Antibody Fv variants against ribosomal protein uL22

The target was large ribosomal subunit protein uL22: MEAKAIAKYVRMSPMKVKIVLDLIRGKNVNEAFAILQYTPKDAAVVINKVLKSAVANAENNFNLDGNRLYVSEAYAGQGPTLKRFQPHAQGRAFSIKKRSSHITVIVKERD

The starting Fv, numbered sequentially along each chain, was: VH: EVQLVQSGAEVKKPGESLKISCKGSGYTSKFLHIGWVRQMPGKGLEWMGIIFSKVSLTRYSPSFQGQVTISADKSISTAYLQWSSLKASDTAMYYCARPGYGDDTDEIDYYWGQGTLVTVSS VL: QSVLTQPPSVSGAPGQRVTISCTGSSSYIGSSNFVHWYQQLPGTAPKLLIYGNDDRPSGVPDRFSGSKSGTSASLAITGLQSEDEADYYCQSYYAQEITQVFGGGTKLTVL

None of these binders was made or assayed, so all structures and binding outcomes are predictions.

In step 1, light p.Phe34Lys made the Fv a far poorer predicted binder than the starting design. The phenylalanine, in CDR-L1, had rested against target Thr39 and Lys41, whereas the lysine could not be placed reliably. Losing the ring and bringing a positive charge near target Lys41 probably both hurt. The start remained the parent sequence.

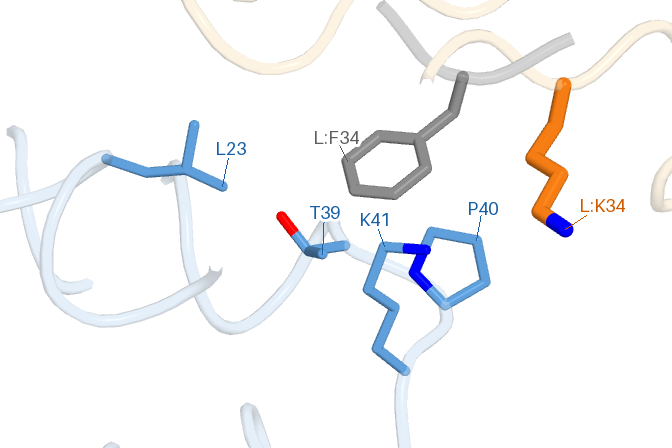
Light p.Phe34Lys is shown with the old side chain in gray, the new one in orange, and target Leu23, Thr39, Pro40 and Lys41 in blue. Throughout, dashed lines are the polar contacts of just the one model drawn; the text counts only contacts that most of the models share.

Modelling heavy p.Tyr101Met in step 2 suggested essentially unchanged binding. This CDR-H3 residue lost its hydrogen bond to target Asp42 but kept a main-chain bond to Gln37 and packed against Ala44 and Val45. The tyrosine hydroxyl appeared dispensable, but methionine was not adopted.

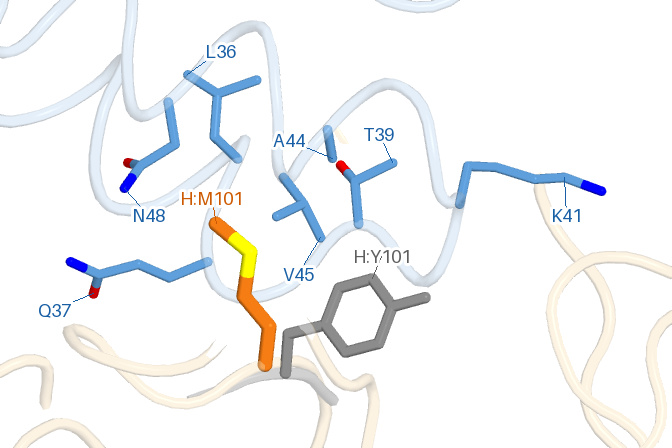
Heavy p.Tyr101Met is shown near target Gln37, Lys41, Ala44 and Val45.

Step 3 introduced light p.Tyr93Leu, and the result was an improvement in predicted binding. In CDR-L3, leucine preserved the packing against target Tyr38 and Pro40 while giving up a hydrogen bond to the Tyr38 backbone. A smaller hydrophobic side chain may have fitted better, although contacts also shifted elsewhere. This variant became the parent sequence.

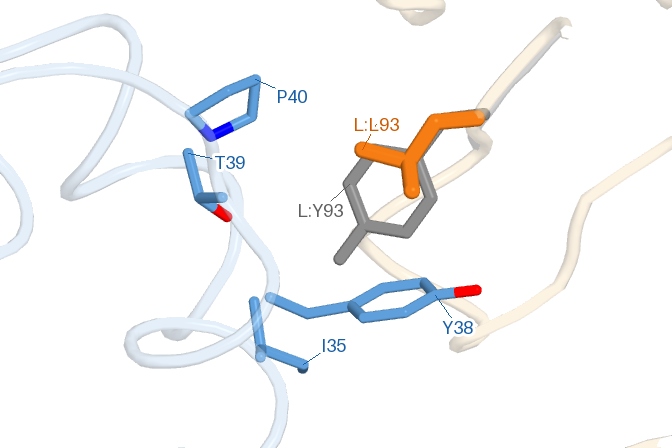
Light p.Tyr93Leu is shown beside target Ile35, Tyr38, Thr39 and Pro40.

On the prediction for step 4, light p.Gln100Ser made binding stronger. Both residues hydrogen-bonded from CDR-L3 to target Tyr38, but serine, being shorter, plausibly did so with less crowding and less flexibility to lose. Heavy Leu57 also gained contact with target Glu31 and Ala34. The substitution was carried forward.

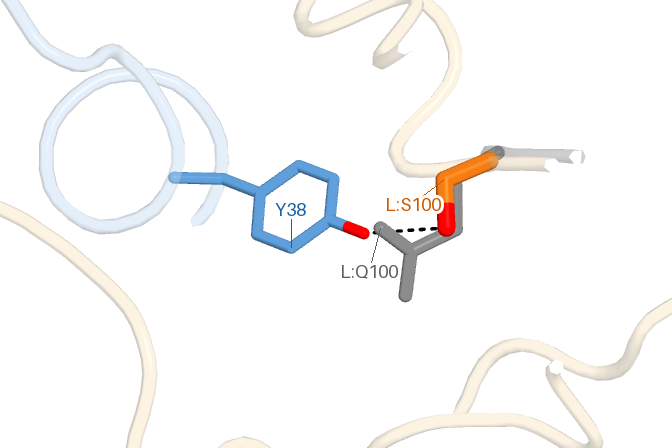
Light p.Gln100Ser is shown with target Tyr38.

Relative to the parent sequence, light p.Leu93Tyr in step 5 gave a poorer predicted binder. The restored tyrosine touched target Pro40 as well as Tyr38, but light Ser100 lost its hydrogen bond to target Tyr38, which bonded to heavy Trp47 instead. The larger ring may have disturbed the fit there. Leucine, favored with either residue at light position 100, stayed.

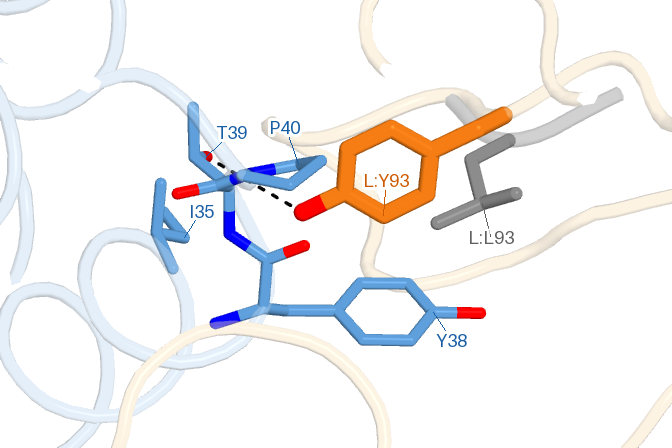
Light p.Leu93Tyr is shown near target Ile35, Tyr38, Thr39 and Pro40.

Modelling heavy p.Leu57Trp + heavy p.Tyr101Lys + light p.Ala95Val in step 6 suggested poorer binding. In CDR-H2, tryptophan only grazed target Glu31 and Ala34, where leucine had packed, and heavy Arg59 lost its salt bridge to that glutamate. The lysine paired with target Asp42 but lacked the main-chain bond to Gln37, while the valine added contact with target Leu23 and Tyr38. No single substitution could be blamed, and none was kept.

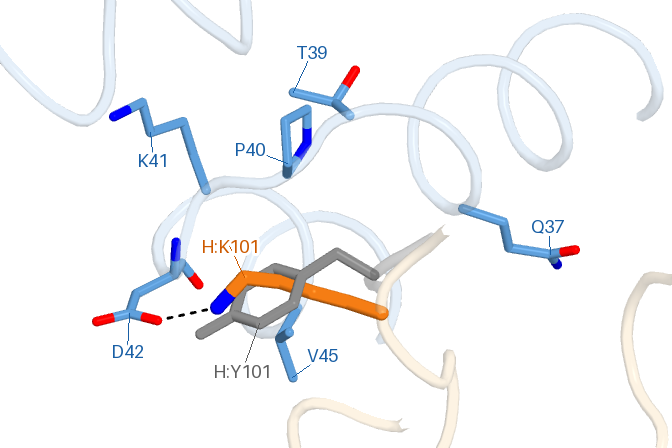
Heavy p.Tyr101Lys is shown near target Gln37, Lys41, Asp42 and Val45.

Introducing light p.Ile98Met in step 7 brought no real shift in computed binding. This CDR-L3 side chain still covered target Ala34 and Ile35, exchanging contact with Tyr38 for Glu31. The helical patch seemed to accept either hydrophobic shape, and isoleucine remained.

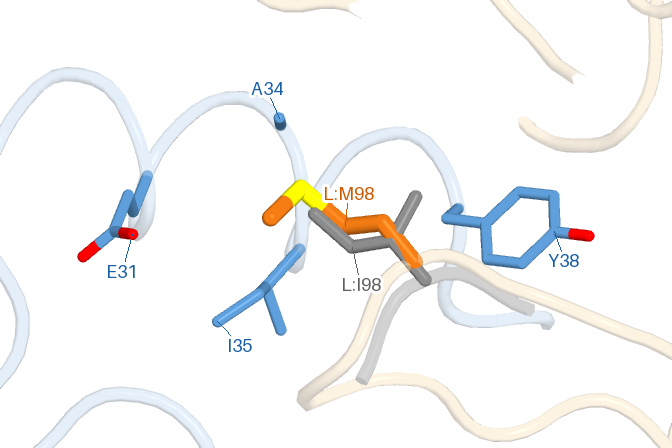
Light p.Ile98Met is shown beside target Glu31, Ala34, Ile35 and Tyr38.

In step 8, heavy p.Tyr101Gln was predicted to leave binding much the same. Glutamine gave up the ring's packing on target Pro40, Lys41 and Val45 and its bond to Asp42. It kept the main-chain bond to target Gln37 and reached the Lys41 backbone with a hydrogen bond, which perhaps compensated. The parent sequence stood.

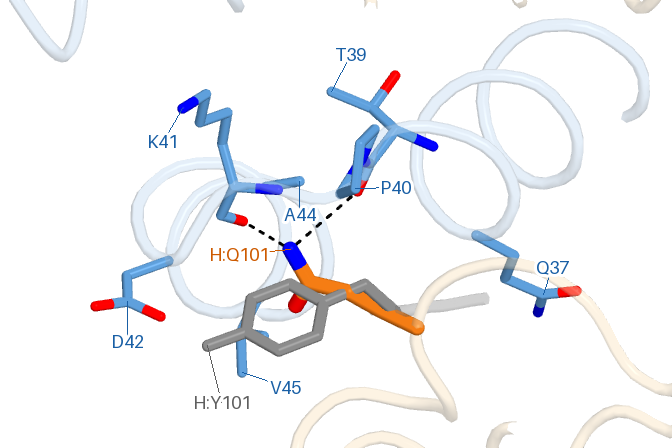
Heavy p.Tyr101Gln is shown with target Gln37, Pro40, Lys41, Asp42 and Val45.

Light p.Phe34Glu, in step 9, made a poorer predicted binder than the parent sequence. Glutamate formed a salt bridge with target Lys41, but the ring's packing across Thr39, Pro40 and Lys41 disappeared, as did the backbone hydrogen bond from light Gly52 to that lysine. With both charges disfavored here, this target loop seemed to prefer a broad nonpolar partner. Phenylalanine was retained.

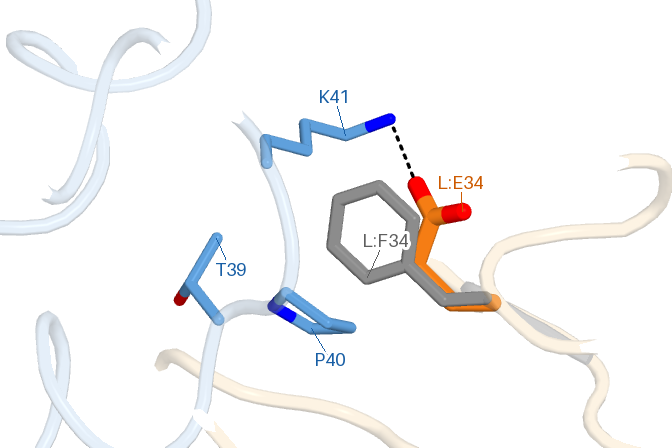
Light p.Phe34Glu is shown beside target Thr39, Pro40 and Lys41.

The model of heavy p.Tyr101Val in step 10 pointed to roughly unchanged binding. Valine leaned on target Gln37 and Val45 and, like methionine and glutamine, preserved the main-chain bond to Gln37. Such a bond needs no particular side chain, which may explain the tolerance. Valine was not carried forward.

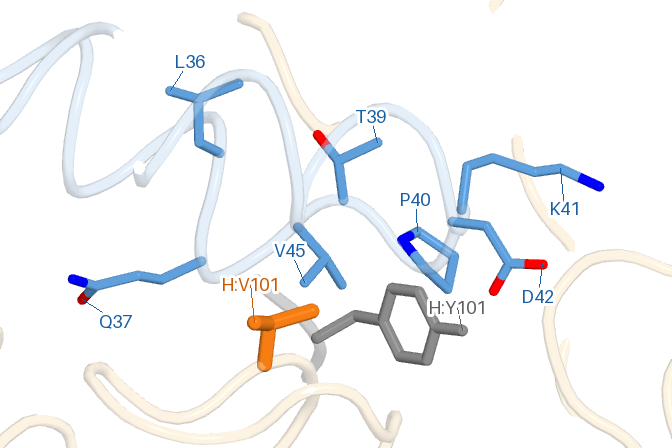
Heavy p.Tyr101Val is shown near target Gln37, Pro40, Lys41 and Val45.

Step 11 introduced heavy p.Val55Tyr + heavy p.Leu57Ile + heavy p.Tyr101Trp, and predicted binding improved. In CDR-H2, valine had reached target Asn30 and Phe33; tyrosine extended along the helix to Ala34 and Gln37, hydrogen-bonding to the latter. Isoleucine kept leucine's contacts with target Glu31 and Ala34. Tryptophan retained the old ring's packing and the main-chain bond, while trading a hydrogen bond to target Asp42 for one to the Thr39 backbone. Broader coverage may have helped, but the contributions were not separated. All three entered the parent sequence.

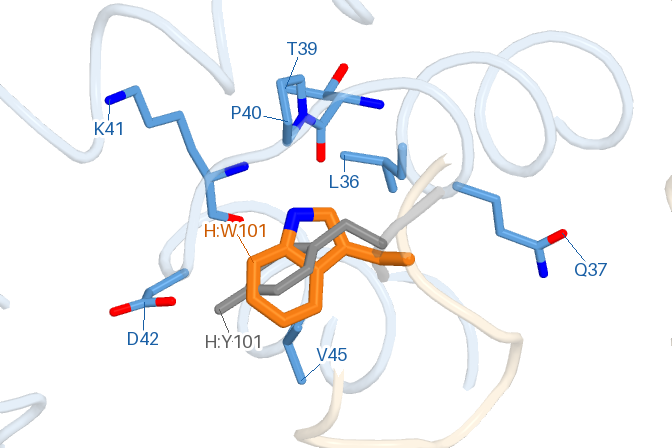
Heavy p.Tyr101Trp is shown with target Gln37, Thr39, Pro40, Lys41 and Val45.

On the prediction for step 12, heavy p.Phe52Val + heavy p.Trp101Ser + heavy p.Asp104Gln made binding weaker. Valine still met target Ala34 but no longer reached Tyr38. Serine made only glancing contacts and lost the main-chain bond to target Gln37, while glutamine gave up aspartate's salt bridge to target Lys52. Any of these losses could have mattered, and the set was dropped.

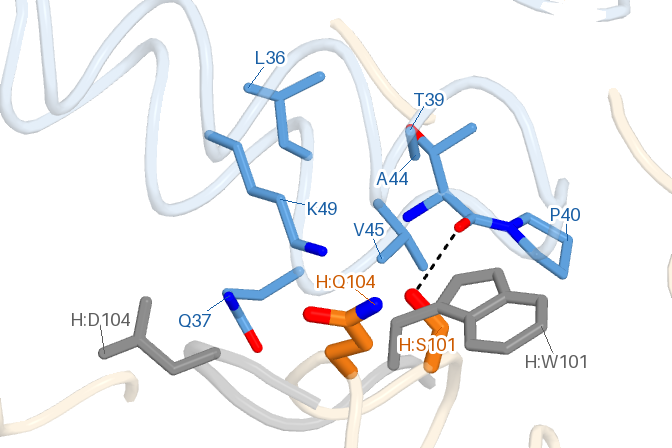
Heavy p.Trp101Ser + heavy p.Asp104Gln are shown near target Gln37, Thr39, Pro40, Val45 and Lys49.

In step 13, heavy p.Asp106Phe + light p.Tyr94Leu + light p.Ile98Tyr gave a binder predicted to be about equivalent to the parent sequence. Phenylalanine replaced a CDR-H3 salt bridge to target Lys49 with packing on Val45. Light position 94 stayed peripheral, and the new tyrosine covered target Ala34, Ile35 and Tyr38 as isoleucine had. Gains and losses may have cancelled, and nothing was adopted.

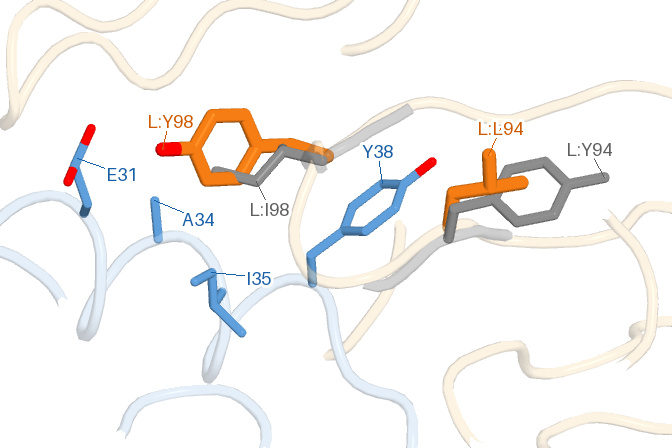
Light p.Ile98Tyr + light p.Tyr94Leu are shown with target Glu31, Ala34, Ile35 and Tyr38.

Modelling heavy p.Tyr55Leu in step 14 suggested little change in binding. Leucine lay against target Asn30, Phe33 and Ala34 without reaching Gln37, implying that tyrosine's hydrogen bond there was not essential. The parent sequence kept tyrosine.

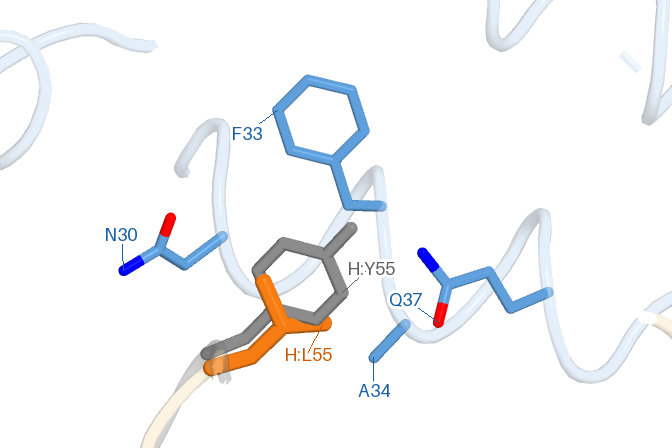
Heavy p.Tyr55Leu is shown beside target Asn30, Phe33, Ala34 and Gln37.

Introducing heavy p.Ile57Trp + light p.Leu93Ser + light p.Ser100Leu in step 15 brought a large decline in predicted binding. Tryptophan still contacted target Glu31 and Ala34, though heavy Arg59 lost its salt bridge. Light Ser93 scarcely reached target Tyr38, and light Leu100 offered it packing in place of a hydrogen bond. Swapping that ring's polar and nonpolar partners was a plausible cause, but could not be separated from the tryptophan's effect. The set was discarded.

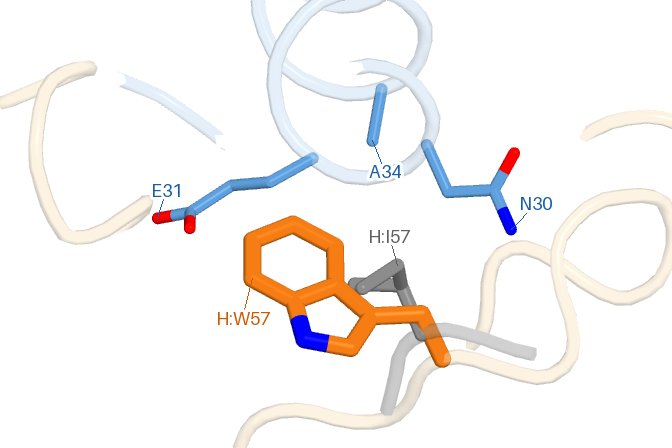
Heavy p.Ile57Trp is shown near target Asn30, Glu31 and Ala34.

The best design overall came from step 11 and carried heavy p.Val55Tyr + heavy p.Leu57Ile + heavy p.Tyr101Trp + light p.Tyr93Leu + light p.Gln100Ser. Its interface was modelled confidently, and it was predicted to bind far better than the start: VH: EVQLVQSGAEVKKPGESLKISCKGSGYTSKFLHIGWVRQMPGKGLEWMGIIFSKYSITRYSPSFQGQVTISADKSISTAYLQWSSLKASDTAMYYCARPGWGDDTDEIDYYWGQGTLVTVSS VL: QSVLTQPPSVSGAPGQRVTISCTGSSSYIGSSNFVHWYQQLPGTAPKLLIYGNDDRPSGVPDRFSGSKSGTSASLAITGLQSEDEADYYCQSLYAQEITSVFGGGTKLTVL

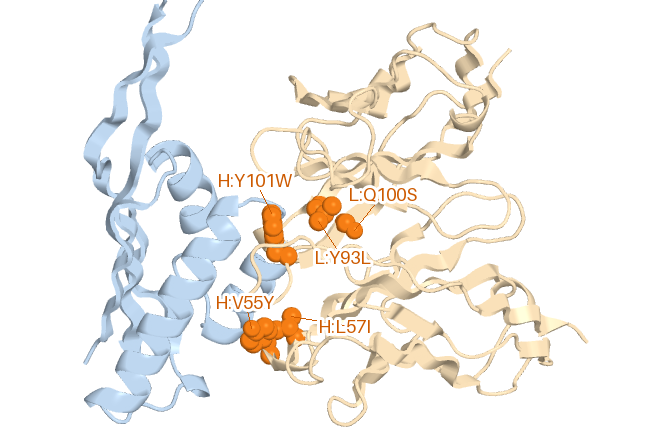
The whole final complex is shown with the target in pale blue, the binder in pale orange, and side chains that differ from the start as orange spheres.

The predictions favored a binder that surrounded target Tyr38, with a medium-sized hydrophobic leucine at light 93 and a small hydrogen-bonding serine at light 100, alongside heavy Ile50 and Phe52. They also favored an aromatic ring at light 34 against the target loop from Thr39 to Lys41. Along the target helix from Asn30 to Tyr38, several nonpolar shapes served: tyrosine or leucine at heavy 55, isoleucine or leucine at heavy 57, and isoleucine or methionine at light 98.

Heavy 101, a tryptophan in the best design, tolerated varied side chains in the models that kept its main-chain bond to target Gln37. Complementary charges completed the interface, with heavy Asp103, Asp104 and Asp106 facing target Lys49 and Lys52, and heavy Arg59 facing target Glu31, though none was varied alone. The clearest things to avoid were a charge at light 34 and tyrosine at light 93. Tryptophan at heavy 57, valine at heavy 52, lysine or serine at heavy 101, and exchanging the residues at light 93 and 100 also warranted caution, but were predicted to weaken binding only as parts of larger sets.